Student: Which surface of the target does this nanobody cover?

Tutor: It lies along an exposed strand near the N-terminus of dihydroneopterin aldolase from Bacteroidota, a folate-pathway enzyme, and reaches over a neighbouring hydrophobic patch and loop. All structures and outcomes here are computed, not measured.

Student: Here is the target: MKKISLVLEGMRFFGHYGYYTEERMLLTELKMDLSLDFKIPDKELLNLEDSLNYETIYKLIQSEMKQPEALLENIAKRVLQTIKGFDSRIENCQLTIYKKVQLGGAIQNVALKFGD

And the starting nanobody, numbered sequentially rather than by an antibody scheme: QVQLVESGGGLVQAGDSLRLSCAASGRTSSISLMAWFRQAPGKEREFVAAILRNGRVMYYADSVRGRFTISKDNAKNTVNLRMNSLKSEDTAIYYCAAEERPRTSGIFTAERYGYWGQGTQVTVSS

A model of the two together, with the target as the first chain:
């Protein structure tokens, strides 16, 4: 068995996210990076089914991101659970969610990292 | 017709870094996928990393995960492989490969790539 890392970088989603009610009344942008590992057979020729379809992974995330949500932690939990449930070969999922913040000074984004 | 030219190979010490570049020329607008493979003496050519046209979807072999980074410069039609924390087992000829057809599978299989460079030698001494 060989392991491959899949990285989806710079995904953007717009939806009704945020702890405060006024945030959920407007469209809020979240950016996401995903990293995961999956196993492939250790053989000379691989079937199409031996690879992991990144378009399907993106569409699963996109579907989860249509739901309004107050807590970024719940977004991450749902997304990670859905990805892990999609294919039993998936391991070591890490999701990073970036949210713009309006704190004075030099801070532009808060990044939350979630692992399985 | 697409031509691929690798550069940046050389002799380095274990723990060093190198940056390989692959310049693509010709009808590059048709390329959907670019990858690096490597072949060590006496071994089969093996997958290292791949990147899609959008520059945002990447695949890495486990042996290089966390040490190597593949990236694209679309303005220059160049794909780079930054290799950090090099080990003696990274010694190989590194090949740039490209494929025209959009693919979500078969990315790790050399036979699926239609264009190849001539290779650049990377040697890591301990």
């Amino acid at each position: 068995m060989k392991k491959i890392s899949l990285v989806l970088e710079g995904m953007r989603f717009f939806g009704h996210y945020g702890y405060y009610t006024e945030e959920r009344m407007l469209l809020t942008e979240l950016k996401m990076d995903l990293s995961l590992d999956f196993k492939i057979p250790d053989k000379e020729l691989l079937n199409l089914e031996d690879s992991l379809n990144y378009e399907t992974i993106y569409k699963l995330i996109q579907s989860e991101m249509k739901q309004p949500e107050a807590l970024l932690e719940n977004i991450a939990k749902r997304v990670l659970q859905t990805i892990k449930g999609f294919d039993s070969r998936i391991e070591n999922c890490q999701l990073t969610i970036y949210k713009k913040v309006q704190l004075g000074g030099a801070i532009q984004n808060v990044a939350l990292k979630f692992g399985d | 017709q697409v031509q691929l030219v690798e550069s940046g190979g050389g002799l380095v010490q274990a723990g060093d870094s190198l940056r390989l570049s692959c310049a693509a020329s010709g009808r590059t607008s048709s390329i959907s996928l670019m990858a690096w493979f490597r072949q060590a003496p006496g071994k089969e050519r093996e997958f290292v990393a791949a990147i899609l046209r959008n520059g945002r979807v990447m695949y890495y072999a486990d042996s290089v995960r966390g040490r190597f980074t593949i990236s694209k410069d679309n303005a220059k039609n160049t794909v780079n492989l930054r290799m950090n924390s090099l080990k003696s087992e990274d010694t190989a000829i590194y090949y740039c490969a490209a494929e025209e057809r959009p693919r979500t599978s078969g990315i790790f299989t050399a036979e699926r790539y239609g264009y190849w460079g001539q290779g650049t030698q990377v040697t890591v001494s301990s």

In the binder's CDR2, V57 rests on target L8 and Y54, while M58 pairs its backbone with target V7 and touches E9. What's the likely effect of V57->Y with M58->Y?

Tutor: Likely a large loss in binding. The variant has no reliable pose. Two aromatic rings may crowd the pairing between binder and target strands, though neither mutation can be blamed individually.

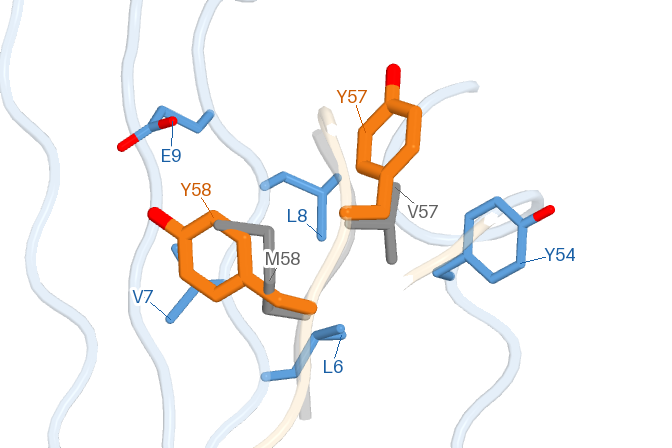
V57->Y and M58->Y overlaid on the earlier pose near target V7, L8, E9 and Y54, with old side chains gray, new ones orange and target residues blue. The close-ups each come from a single predicted structure, whose polar contacts are dashed; some don't hold up in repeat predictions, and the text doesn't count them.

Student: Binder S105, in CDR3, touches target L48. Does S105->Y improve recognition of the target?

Tutor: No, predicted recognition worsens sharply, and no convincing complex emerges. Tyrosine could in principle cover a leucine, but this spot may have room only for something small.

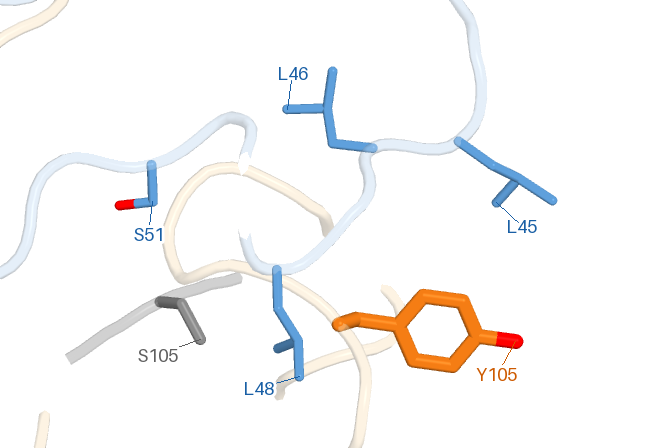
S105->Y overlaid on the earlier pose, near target L46, L48 and S51.

Student: Binder Y59, in CDR2, sits against target I4, L6 and F38 and hydrogen-bonds to the backbone of target L52. What does Y59->L do to binding?

Tutor: Negative, and strongly so in the prediction, with no dependable pose. Leucine remains hydrophobic but lacks the ring and hydroxyl that probably let tyrosine span the patch and anchor to the loop.

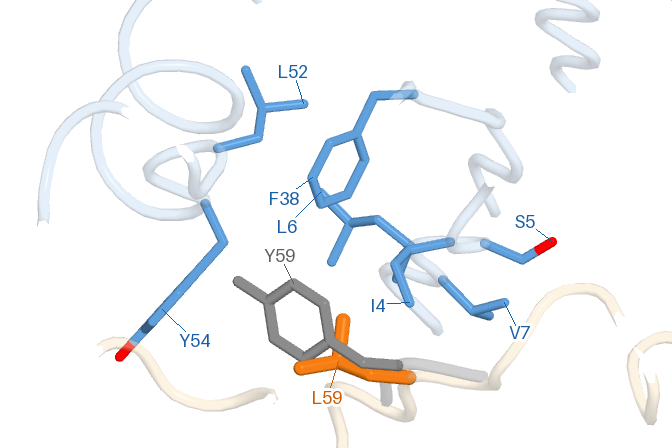
Y59->L overlaid on the earlier pose, among target I4, L6, F38 and L52.

Student: Back to binder V57, against target L8 and Y54. What's the likely effect of V57->L alone?

Tutor: Likely a large loss in binding, again without a trustworthy pose. Valine is compact and its beta-branching suits strands, so even one more carbon and a shifted branch may spoil the fit. The starting design remains the current lead.

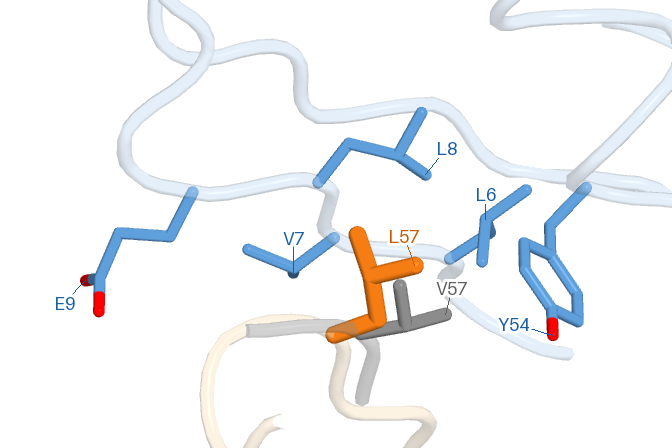
V57->L overlaid on the earlier pose, beside target L8 and Y54.

Student: Binder T109, in CDR3, only grazes target L46. Does T109->I improve recognition?

Tutor: Yes, predicted recognition improves. I109 settles against L46, although binder T104 loses a backbone hydrogen bond to target S51. Isoleucine keeps threonine's branching and replaces its hydroxyl with hydrocarbon, probably a better partner for leucine. This variant becomes the current lead.

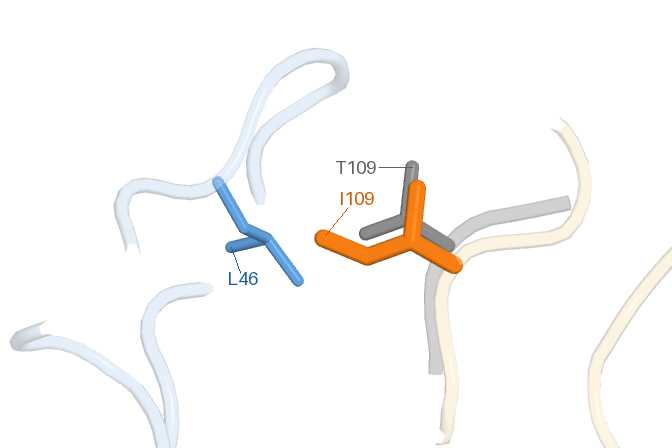
T109->I beside target L46.

Student: Next door, binder F108 contacts target I4, F38, I40, L46 and S51. How does F108->L affect binding?

Tutor: Positive, by prediction. L108 keeps I4, I40 and L46, and binder Y59 gains a hydrogen bond to the backbone of target Y54. The mutated residue touches less, yet its smaller size may let the surrounding interface seat better. The current lead now carries L108 and I109.

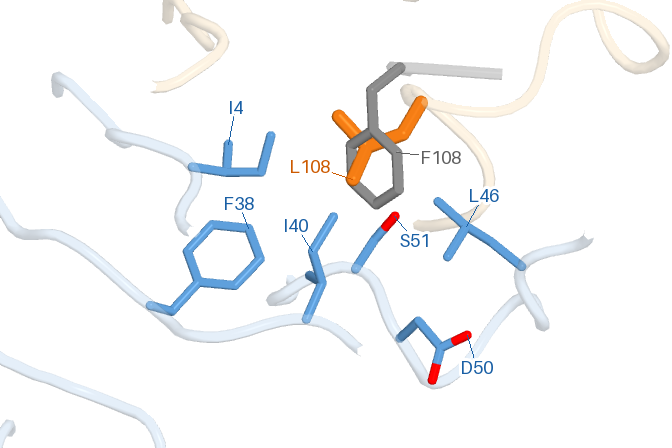
F108->L among target I4, F38, I40, L46 and S51.

Student: What's the likely effect of V57->K, at the binder position that meets target L8 and Y54?

Tutor: Likely a large loss in binding, with no credible placement on the target. Lysine brings length and charge to a hydrophobic contact. Since leucine also fares badly, shape probably matters as well as polarity.

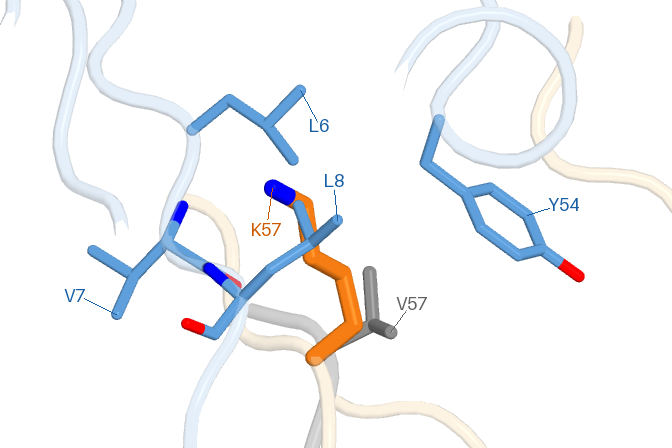
V57->K overlaid on the earlier pose, beside target L8 and Y54.

Student: Binder L52, in CDR2, leans on target Y54. Does L52->Q improve recognition?

Tutor: No, predicted recognition worsens. Q52 still reaches Y54, and binder G106 gains a backbone hydrogen bond to target S51, so the contacts alone don't explain it. A polar amide may simply cover the ring less favorably than leucine.

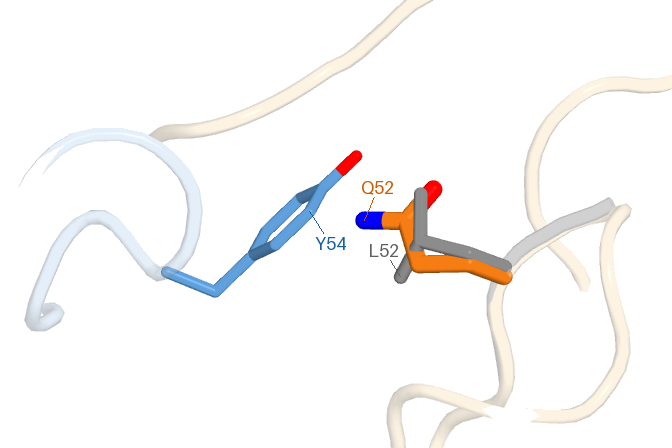
L52->Q beside target Y54.

Student: In the current lead's CDR3, T104 lies against target N53, Y54 and E55, while G106 skims target L48 and S51. What do T104->G and G106->A together do to binding?

Tutor: Positive, as modelled. G104 only brushes the target from S51 to Y54, and A106 just reaches L48, so added packing isn't an evident cause. Moving the flexible glycine may give CDR3 a more comfortable shape. Neither mutation can take the credit alone, and both join the current lead.

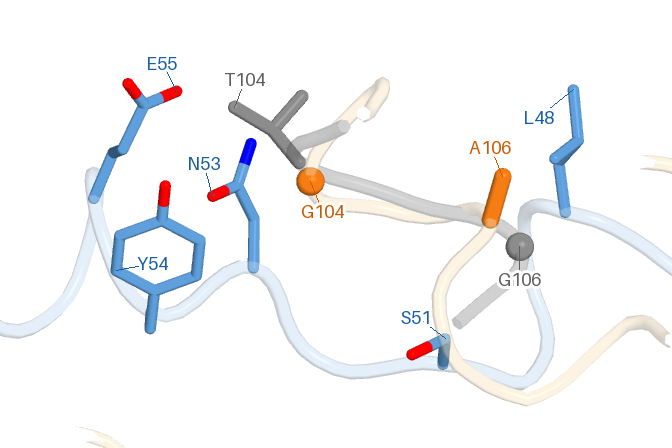
T104->G and G106->A near target L48, S51, N53, Y54 and E55.

Student: Binder L52 and CDR3's I107 both touch target Y54. What's the likely effect of L52->Q with I107->T?

Tutor: Likely no real change in binding. Q52 stays on Y54, while the smaller, more polar T107 has no lasting target contact. The contacts don't show why that is tolerated, and the current lead stays as it is.

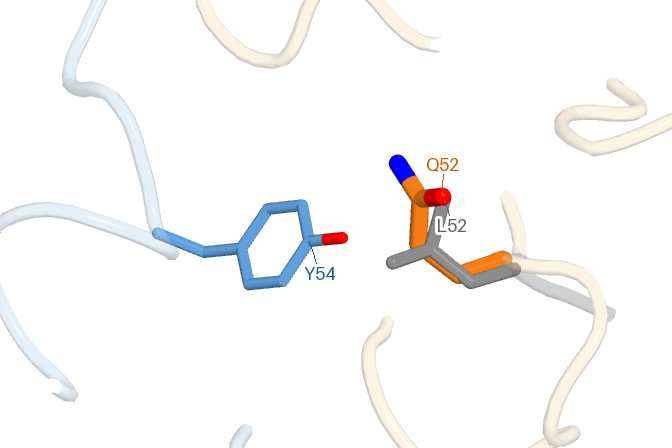
L52->Q, one of this variant's mutations, beside target Y54.

Student: Does L52->Q by itself improve the current lead's recognition, at that same contact with target Y54?

Tutor: No, predicted recognition worsens, though glutamine still touches the ring. That again suggests leucine is the better partner. It also hints that T107 offsets the cost in the paired variant, but I107->T is never seen alone.

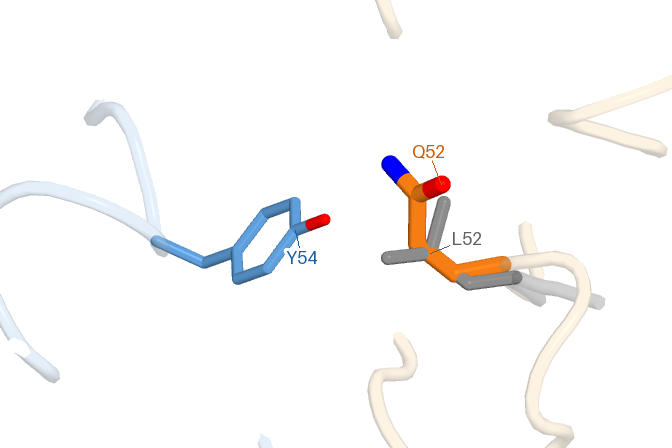
L52->Q as a single mutation, beside target Y54.

Student: Binder Y59 now touches target I4, L6, F38 and Y54, and hydrogen-bonds to the target backbone at L52 and Y54. How does Y59->I affect binding?

Tutor: Negative, with a large predicted loss and no reliable pose. Like leucine, isoleucine is shorter than tyrosine and has no side-chain hydrogen bond to offer. Hydrophobicity alone seems insufficient, though these variants can't separate the ring's role from the hydroxyl's.

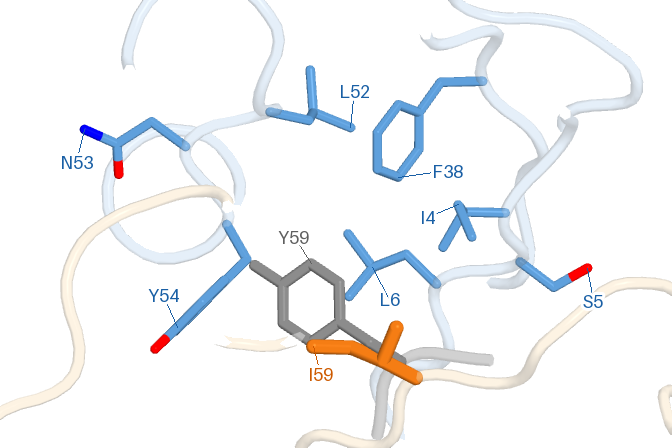
Y59->I overlaid on the earlier pose, among target I4, L6, F38, L52 and Y54.

Student: Binder I109 now rests on target L46, N47 and L48. What's the likely effect of I109->L?

Tutor: Likely no real change in binding. L109 meets the same residues, suggesting that this position values hydrophobic bulk more than exact branching. The current lead keeps isoleucine.

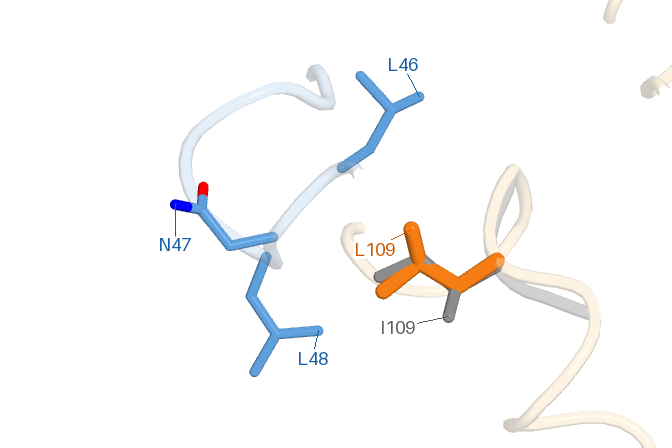
I109->L against target L46, N47 and L48.

Student: Binder P102, in CDR3, makes no consistent target contact. Does P102->Y improve recognition?

Tutor: No, predicted recognition worsens. Y102 does reach target Y54, but binder E44 comes against target E44, and binder R65 approaches target K3. Those like-charge encounters, or the loss of proline's restraint on the loop, may outweigh the new contact.

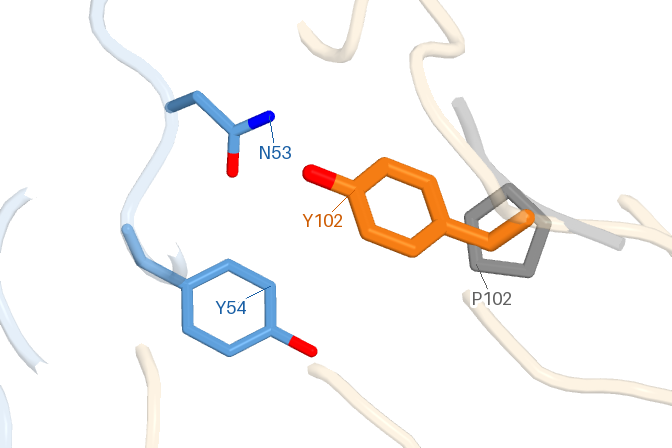
P102->Y near target N53 and Y54.

Student: Binder R56, in CDR2, lies against target E9, and their backbones hydrogen-bond. What does R56->Y do to binding?

Tutor: Negative, and the predicted loss is large. Y56 keeps both the backbone bond and the packing, so the contacts offer no explanation. Losing a positive charge near the glutamate could matter, although no salt bridge is modelled there.

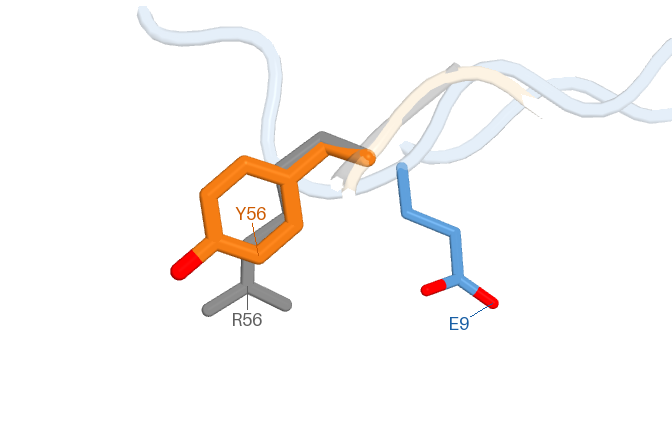
R56->Y beside target E9.

Student: Which design comes out best overall?

Tutor: The one carrying T104->G, G106->A, F108->L and T109->I, all in CDR3. It is predicted to bind far better than the start, with moderate confidence in the modelled interface.

Its sequence is: QVQLVESGGGLVQAGDSLRLSCAASGRTSSISLMAWFRQAPGKEREFVAAILRNGRVMYYADSVRGRFTISKDNAKNTVNLRMNSLKSEDTAIYYCAAEERPRGSAILIAERYGYWGQGTQVTVSS

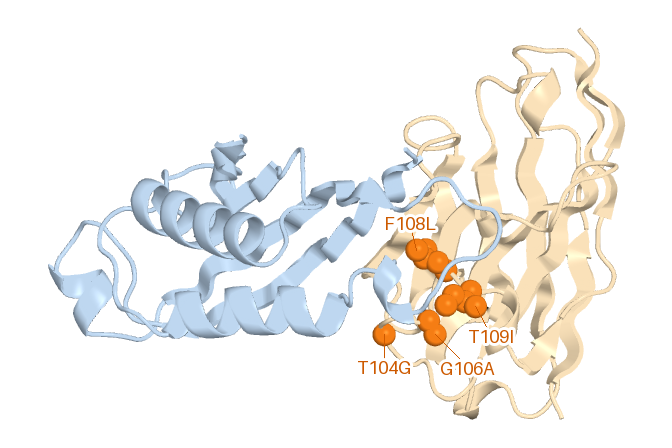
The whole final complex, with the target pale blue, the binder pale orange and side chains that differ from the start as orange spheres.

Student: So what does this target want from a binder?

Tutor: The predictions favor preserving the strand pairing, in which the backbones of binder R56, M58, Y60 and D62 meet target E9, V7, S5 and K3. Beside it, binder R65 forms a salt bridge with target D37. Along that stretch they favor arginine at binder position 56, compact valine at 57, and tyrosine at 59, which covers target I4, L6 and F38 while hydrogen-bonding to the backbone beyond. Leucine at binder position 52 generally suits target Y54 better than glutamine.

In CDR3, they favor medium-sized aliphatic side chains: leucine at 108 against target I4, F38 and L46, and isoleucine or leucine at 109 along target L46 to L48. They also favor glycine at 104 together with alanine at 106, small serine at 105 and proline at 102. They argue against longer side chains at 57, aliphatic replacements at 59, and tyrosine at 56, 102 or 105, even where it adds a contact.